Biochemist: A phenylalanine flanked by two more sits in a loop of our target, a bacterial chalcone isomerase domain-containing protein. We start from a 92-residue minibinder.

Target: MPLPGWVETSASCGRGTFSLFFFDIYHAALFAPDGRYDGTAPYALKLSYMRDVSSKLIVNASVDEMRRQGINDEAKLAEWTDWMEQNFPNMQNGDDAVMVALEDGGMALYHNQIKLGKTDDPAFTKAFFSIWLADNALKPKLSRQLRGLGAG

Starting binder: QRFNLREYFKGMSEDEKDDPIEFLIEFLKNKLEAFAKNHHHHSHHHITRENVKKALRELMEEAEDTDEEIDEEEFLKRLMARAMKVIREENQ

Predicted structure:
């Protein structure tokens, strides 16, 4: 299945840079068919990497953030970890990752416009996108920027 | 890019200074592991998250009283040297 045509075609819902300390890691942009995010699928998050980041780091950081946001079901976290380990690539400077929240409640993952995998699990999809989009996300200013709520 | 290390650390809360974001710690650990891999055939160093946290905290403490601008390369070199010192102290 190709990347949806509304990804990257016009103005994003919002965008910003994810940084660790003073290290800029990737530029993030959120897309939706009408350019507005209201919390309902479909929408897509595009990460444009500015540094090399290993798949192991990406998986571990994702799981750590899900736990910090309140997910305590270790059996589910282990299942989701396995999926991410199977599907997440090492990211290099210049690479794009696109995650698409699908109308069926699942998620599709693309690396440089090539589909890497799909999950039908709506709980995983919600938890995964919450890493960036929750009000209590690790980077709450970036979350607001992505959702079109302003820099504030 | 250059930055003022003291000013950056002043923006962190005391809780963040004592327990930095794990994503940052793992990112820094990966950078330091690459340095260790490239330096010596005889190295026995195993860099842990705790080594990185301690090294970072010690750098933050040193920066409190300096008005110093450094770049990323210099920061990573200092963090590496500090991490190696922490490792050596733990192996005594």
């Amino acid at each position: 299945m190709p990347l949806p045509g509304w990804v990257e075609t016009s103005a994003s819902c919002g965008r910003g840079t994810f940084s660790l300390f003073f290290f800029d890691i990737y530029h993030a942009a959120l897309f939706a068919p009408d350019g507005r995010y209201d919390g309902t699928a479909p929408y897509a998050l595009k990460l444009s990497y500015m540094r090399d980041v290993s798949s192991k780091l990406i998986v571990n950081a994702s799981v750590d953030e899900m736990r910090r946001q309140g997910i305590n079901d270790e059996a589910k976290l282990a299942e989701w970890t396995d999926w991410m380990e199977q599907n997440f690539p090492n990211m290099q400077n210049g690479d794009d990752a696109v995650m698409v929240a699908l109308e069926d409640g699942g998620m599709a993952l693309y690396h440089n416009q090539i589909k890497l995998g799909k999950t039908d699990d709506p709980a995983f999809t919600k938890a995964f996108f919450s890493i960036w989009l929750a009000d209590n996300a690790l980077k709450p200013k970036l979350s607001r920027q992505l959702r079109g709520l302003g820099a504030g | 890019q250059r930055f003022n290390l003291r000013e950056y650390f002043k923006g962190m809360s005391e809780d963040e200074k004592d327990d930095p974001i794990e994503f940052l710690i793992e990112f820094l650990k990966n950078k330091l592991e690459a340095f260790a891999k490239n330096h010596h055939h005889h190295s026995h160093h195993h860099i842990t998250r705790e080594n990185v946290k301690k090294a970072l905290r010690e750098l933050m403490e040193e920066a409190e009283d300096t008005d110093e601008e450094i770049d990323e390369e210099e920061f990573l070199k200092r963090l590496m040297a500090r991490a190696m010192k922490v490792i050596r102290e733990e192996n005594q």

How do they meet?

Structural biologist: All the structures and outcomes here are computational predictions, and none has been measured. That central residue is the target's Phe21, touched by the binder's Tyr8, Phe9, Met12, Leu24 and Phe75. The binder's second helix also lies across the target's Leu20, Phe23 and Leu57. Each variant is compared with the working design, the best so far.

Biochemist: What happens with phenylalanine 27 to lysine and glutamate 72 to lysine?

Structural biologist: That variant ranks far worse, with no reliable pose. The binder's Phe27, in helix 2, normally contacts the target's Leu20, Phe23, Ile25, Arg51 and Leu57, while Glu72, in helix 4, forms a salt bridge with that arginine. Lysines would put positive charge beside both greasy side chains and Arg51, so either change could be responsible.

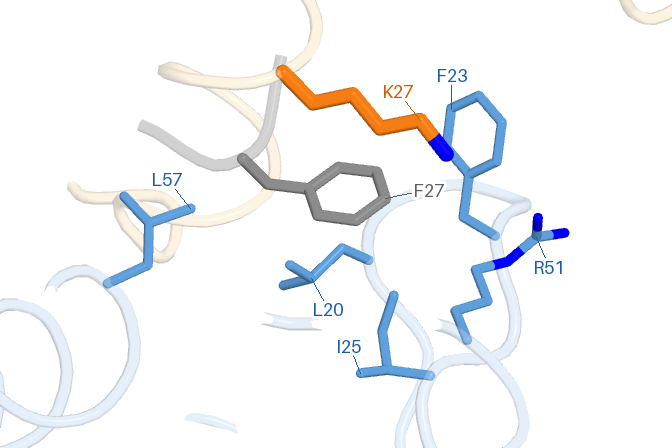
Phenylalanine 27 to lysine near the target's Leu20, Phe23, Ile25, Arg51 and Leu57, with the old side chain gray, the new one orange and target residues blue. These views use one predicted model apiece and draw its polar contacts as dashes; some don't hold up in repeat predictions, and the text doesn't count them.

Biochemist: And isoleucine 21 to leucine, in helix 2?

Structural biologist: It is predicted to be harmless, with no gain. Both side chains rest against the target's Leu138, which seems to accept either shape. Ile21 stays.

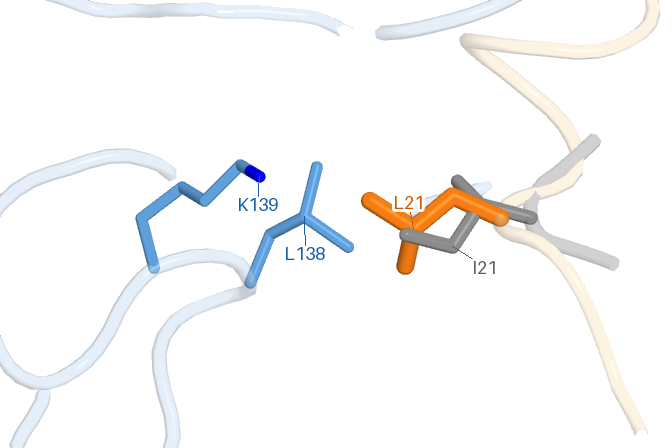
Isoleucine 21 to leucine, with the target's Leu138 and Lys139.

Biochemist: Leucine 28 to valine, along the same helix?

Structural biologist: A large predicted loss. The binder's Leu28 touches the target's Phe23, and with valine the complex cannot be modelled confidently. Valine is shorter and less comfortable in helices, so it may disturb that contact or the binder's own fold.

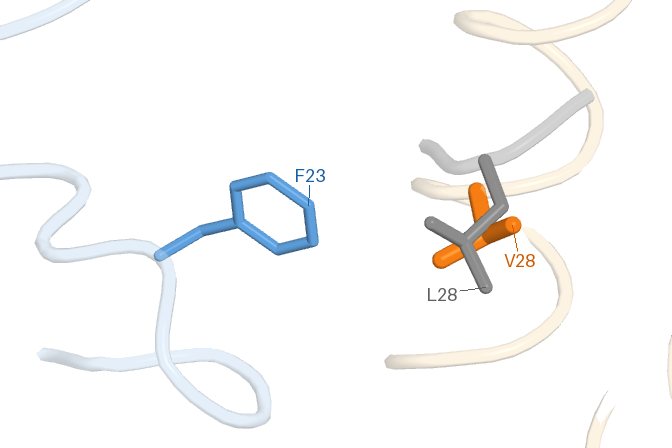
Leucine 28 to valine, with the target's Phe23.

Biochemist: What about phenylalanine 27 to serine?

Structural biologist: It ranks far worse, again without a dependable pose. A small polar side chain presumably cannot replace the ring spanning the target's Leu20, Phe23, Ile25 and Leu57. Here position 27 alone accounts for the loss.

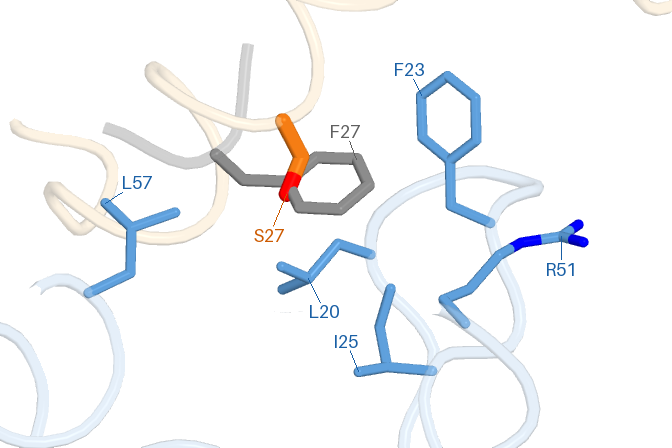
Phenylalanine 27 to serine, with the target's Leu20, Phe23, Ile25, Arg51 and Leu57.

Biochemist: Tyrosine 8 to alanine, in helix 1?

Structural biologist: That is a predicted gain, and it becomes the working design. Tyrosine packs against the target's Phe21 and hydrogen-bonds to its backbone. Alanine gives up the bond but keeps touching Phe21, and the binder's Pro20 now meets the target's Leu138. Removing bulk may let the surfaces settle together better.

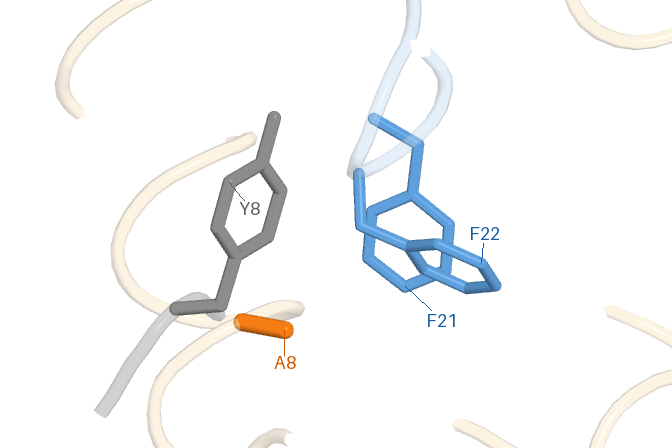
Tyrosine 8 to alanine, with the target's Phe21 and Phe22.

Biochemist: How do phenylalanine 23 to leucine and phenylalanine 27 to valine fare together?

Structural biologist: They rank worse. In helix 2, the binder's Phe23 covers the target's Phe18, Leu20, Leu57 and Ala61, whereas leucine reaches only Leu20 and Val53. Val27 retains just the target's Phe23. The binder's Leu24 and Lys31 also come against that residue, apparently without making up for the missing rings.

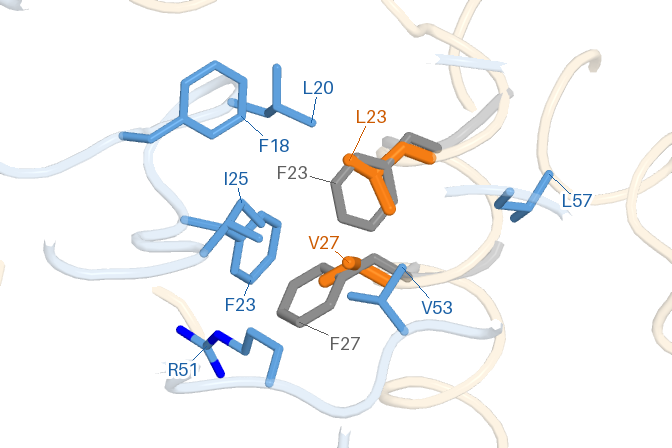
Phenylalanine 23 to leucine and phenylalanine 27 to valine, with the old binder laid onto the new pose near the target's Phe18, Leu20, Phe23, Ile25 and Leu57.

Biochemist: And phenylalanine 27 to valine alone?

Structural biologist: It is predicted to be very harmful. Valine only grazes the target's Leu20 and Leu57 and loses Phe23 and Ile25, so being hydrophobic seems insufficient without reach. The contacts don't explain why the paired change suffers less.

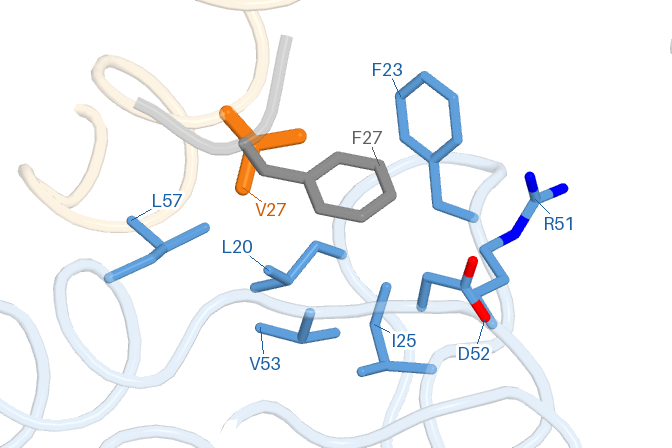
Phenylalanine 27 to valine, with target residues including Leu20, Phe23, Ile25 and Leu57.

Biochemist: Methionine 12 to arginine, glutamate 16 to leucine and phenylalanine 75 to valine?

Structural biologist: A predicted loss. The binder's Arg12, in a loop, keeps contact with the target's Phe21 and adds a hydrogen bond to its backbone. Leu16, in helix 2, loses glutamate's faint touch on Phe21 and Lys139. Val75, in helix 4, holds the target's Phe22 but lets go of Phe21, as does Ala8. Thinner coverage of Phe21 is a plausible cause, though no change is isolated.

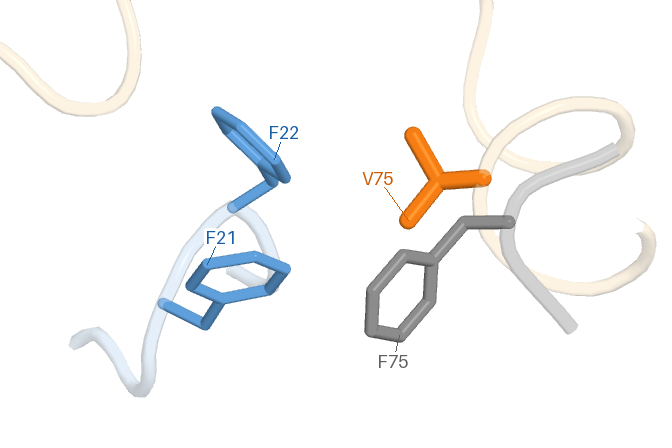
Phenylalanine 75 to valine, with the target's Phe21 and Phe22.

Biochemist: What of phenylalanine 3 to tyrosine with leucine 56 to phenylalanine?

Structural biologist: The pair ranks better, and both enter the working design. In the binder's opening loop, Tyr3 rests on the target's Phe22 as phenylalanine does. In helix 3, Leu56 has no consistent target contact, but Phe56 reaches Phe21. That added aromatic packing could explain the gain, though tyrosine may contribute.

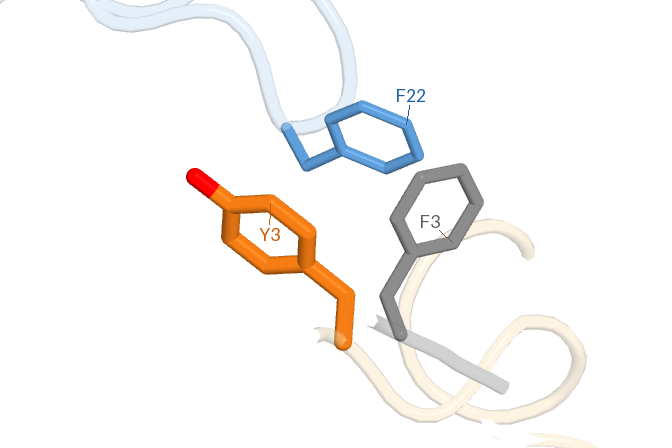
Phenylalanine 3 to tyrosine, with the target's Phe22.

Biochemist: Lysine 10 to aspartate and proline 20 to leucine?

Structural biologist: The ranking hardly moves, so neither is kept. Position 10, in helix 1, stays clear of the target. In helix 2, the binder's Leu20 trades proline's contact with Leu138 for the target's Leu20, Phe21 and Phe23. The pose shifts: the binder's Asp15 meets the target's Arg68, but its Leu24 leaves the target's Leu20 and Phe21. Gains and losses may cancel.

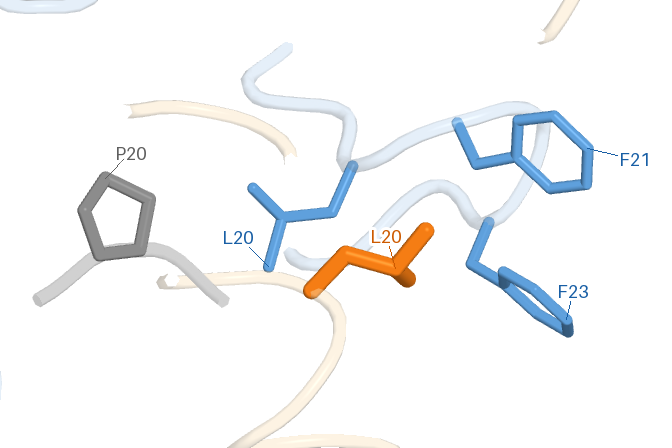
Proline 20 to leucine, with the old binder laid onto the new pose near the target's Leu20, Phe21 and Phe23.

Biochemist: Phenylalanine 9 to tyrosine, in helix 1?

Structural biologist: Predicted to be harmless, but no improvement. Tyrosine only brushes the target's Phe21, which phenylalanine packs against. The pose shifts, the binder's Leu5 and Met60 meet Phe21, and Glu16 forms a salt bridge with the target's Lys139, perhaps compensating. Phe9 stays.

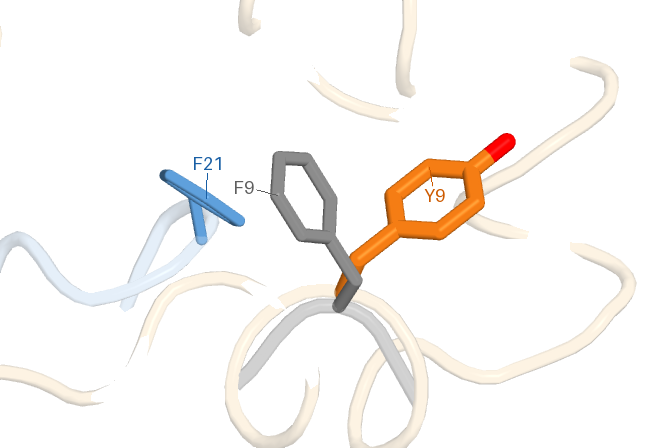
Phenylalanine 9 to tyrosine, with the target's Phe21.

Biochemist: Leucine 5 to phenylalanine together with leucine 24 to tyrosine?

Structural biologist: This variant ranks far worse. In helix 1, Phe5 loses leucine's light contact with the target's Phe21 and Phe22. In helix 2, Tyr24 still touches the target's Leu20 and Phe21, but the pose shifts and Ile21 replaces Pro20 against the target's Leu138. Crowding is possible, though the contacts don't account for so large a loss.

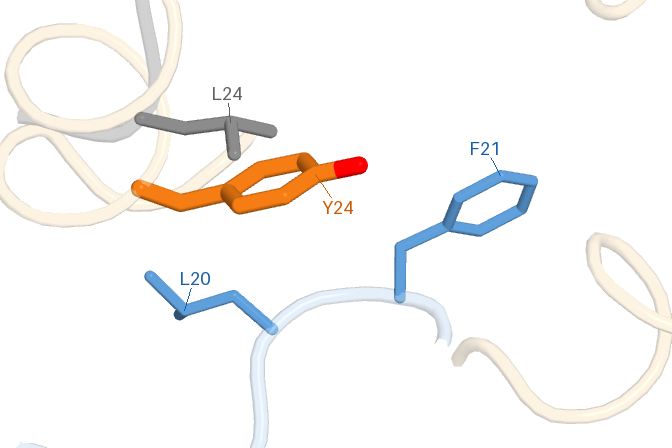
Leucine 24 to tyrosine, with the target's Leu20 and Phe21.

Biochemist: And phenylalanine 9 to leucine?

Structural biologist: It ranks about level and is not kept. Leucine, like tyrosine, makes only slight contact with the target's Phe21, and again the binder's Leu5 and Met60 move in. Other side chains seem able to share this job.

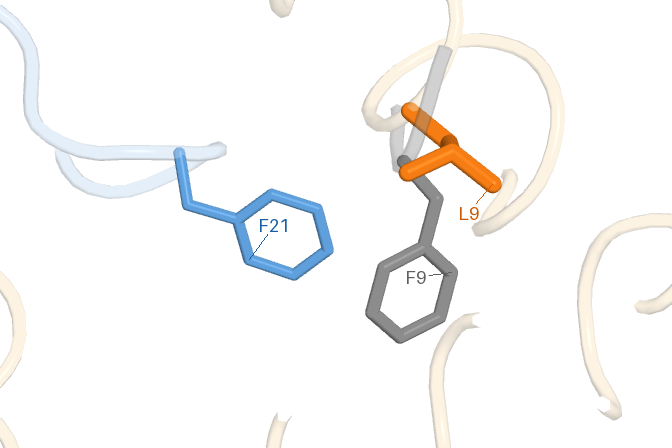
Phenylalanine 9 to leucine, with the target's Phe21.

Biochemist: Phenylalanine 9 to lysine, glutamate 26 to lysine and phenylalanine 75 to tyrosine?

Structural biologist: Together they are predicted to be very harmful, and no trustworthy pose emerges. In the working design, Phe9 contacts the target's Phe21, Glu26 in helix 2 contacts Leu57, and Phe75 spans Phe21, Phe22 and Phe23. Adding charge or a hydroxyl beside those nonpolar residues could be costly, but the blame can't be divided.

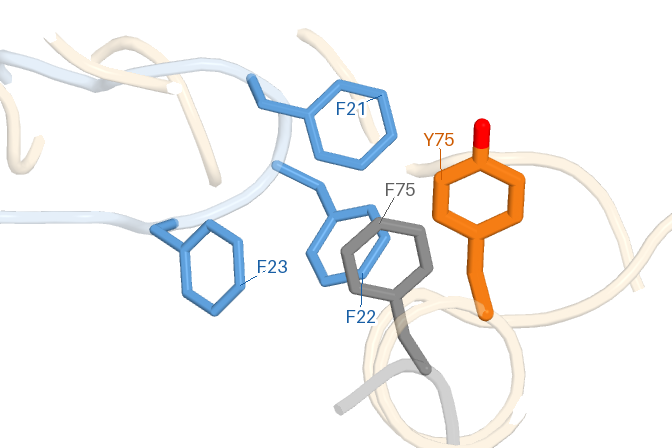
Phenylalanine 75 to tyrosine, with the variant laid onto the earlier design's pose near the target's Phe21, Phe22 and Phe23.

Biochemist: What does phenylalanine 27 to valine do in the current working design?

Structural biologist: Again, a large predicted loss. Valine does pack against the target's Leu20 and Leu57 here, but still misses Phe23 and Ile25, which supports the need for a bigger side chain.

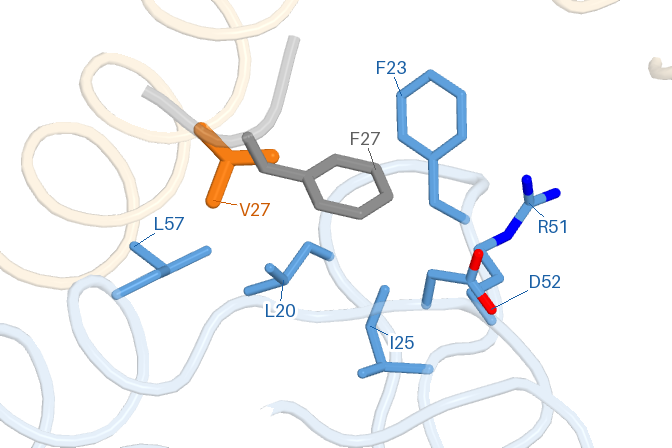
Phenylalanine 27 to valine, with target residues including Leu20, Phe23, Ile25 and Leu57.

Biochemist: Aspartate 19 to leucine, proline 20 to leucine and histidine 45 to aspartate?

Structural biologist: That variant ranks better and becomes the working design. In helix 2, Asp19 has no lasting target contact, while Leu19 lies against the target's Phe18, Leu20 and Ala61. The binder's Leu20 again leaves Leu138 for the target's Leu20, Phe21 and Phe23, with a similar shift in pose. Position 45, in a loop, stays off the interface. Since the earlier variant carrying Leu20 gains nothing, Leu19 covering a hydrophobic patch is the likeliest explanation, although it is never tested alone.

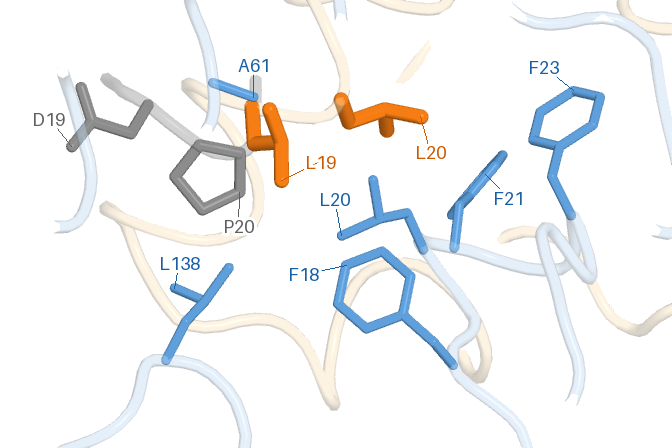
Aspartate 19 to leucine and proline 20 to leucine, with the old binder laid onto the new pose near the target's Phe18, Leu20, Phe21, Phe23, Ala61 and Leu138.

Biochemist: Methionine 12 to leucine, aspartate 18 to asparagine and glutamate 26 to serine?

Structural biologist: Predicted to be harmless overall, with no gain, so none is kept. The binder's Leu12 preserves the contact with the target's Phe21, and position 18, in helix 2, makes no regular contact either way. Ser26 loses glutamate's hydrogen bonds to the target's Ser54 and scarcely reaches Leu57. Those bonds may be worth little, or be offset by the binder's Ala8 meeting the target's Phe22.

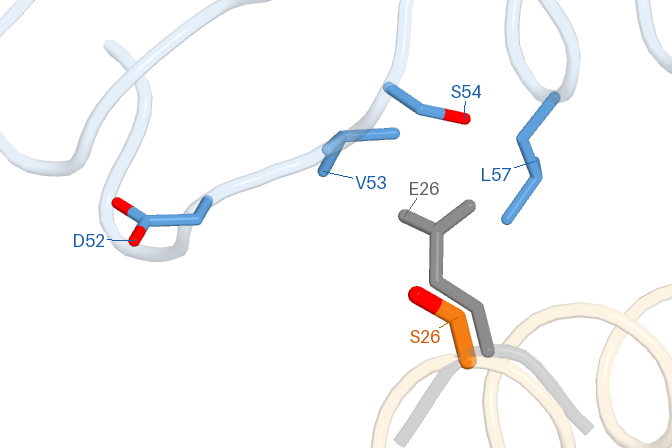
Glutamate 26 to serine, with the target's Asp52, Val53, Ser54 and Leu57.

Biochemist: Phenylalanine 23 to tyrosine?

Structural biologist: The ranking is essentially unchanged, and phenylalanine stays. It contacts the target's Leu20, Ile25, Val53 and Leu57, while tyrosine contacts the target's Phe23, Ile25 and Arg51. The binder's Phe27 loses that same Phe23 and Arg51, so the rings may simply be redistributing the work.

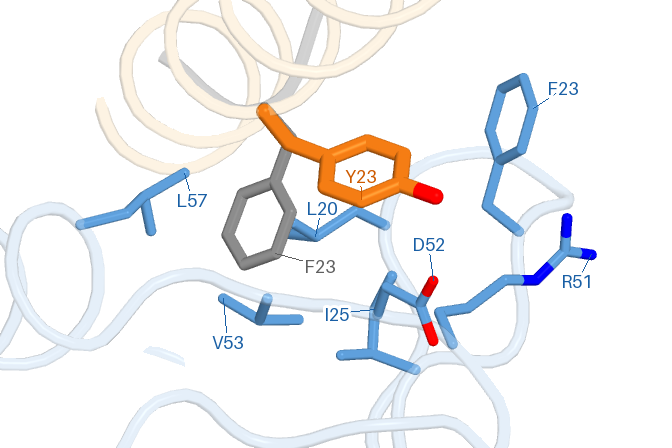
Phenylalanine 23 to tyrosine, with target residues including Leu20, Phe23, Ile25, Arg51, Val53 and Leu57.

Biochemist: Which design comes out best?

Structural biologist: The one carrying Tyr3, Ala8, Leu19, Leu20, Asp45 and Phe56. It ranks far better than the start, and its predicted interface is confident.

Final binder: QRYNLREAFKGMSEDEKDLLIEFLIEFLKNKLEAFAKNHHHHSHDHITRENVKKAFRELMEEAEDTDEEIDEEEFLKRLMARAMKVIREENQ

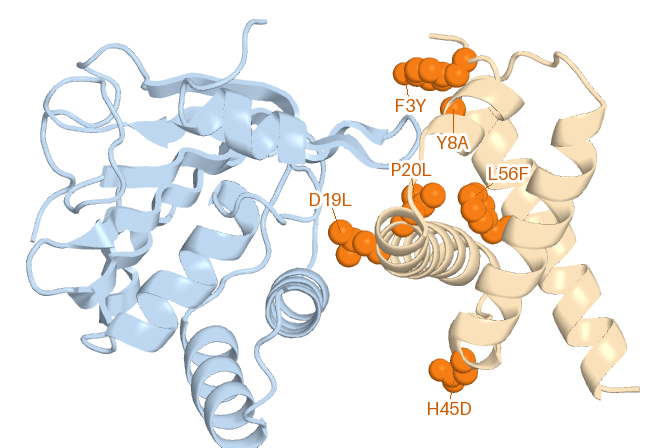
The whole final complex, with the target pale blue, the binder pale orange and side chains that differ from the start as orange spheres.

Biochemist: So what does this target want?

Structural biologist: The predictions favor hydrophobic coverage of its Phe21, Phe22 and Phe23 and the neighboring patch around Leu20 and Leu57. On the binder, that means phenylalanine at 27, aromatic rings at 3 and 23, leucine at 28 and a small residue at 8. Leucines at 19 and 20 and phenylalanines at 56 and 75 are supported only by combined changes. At the rim, the binder's Asp15, Glu16 and Glu72 form modelled salt bridges with the target's Arg68, Lys139 and Arg51, though their separate worth is unknown. Position 9 tolerates tyrosine or leucine, and 21 tolerates leucine. Avoid shrinking 27 or 28, and be wary of lysines beside the hydrophobic patch or of enlarging 5 and 24 together.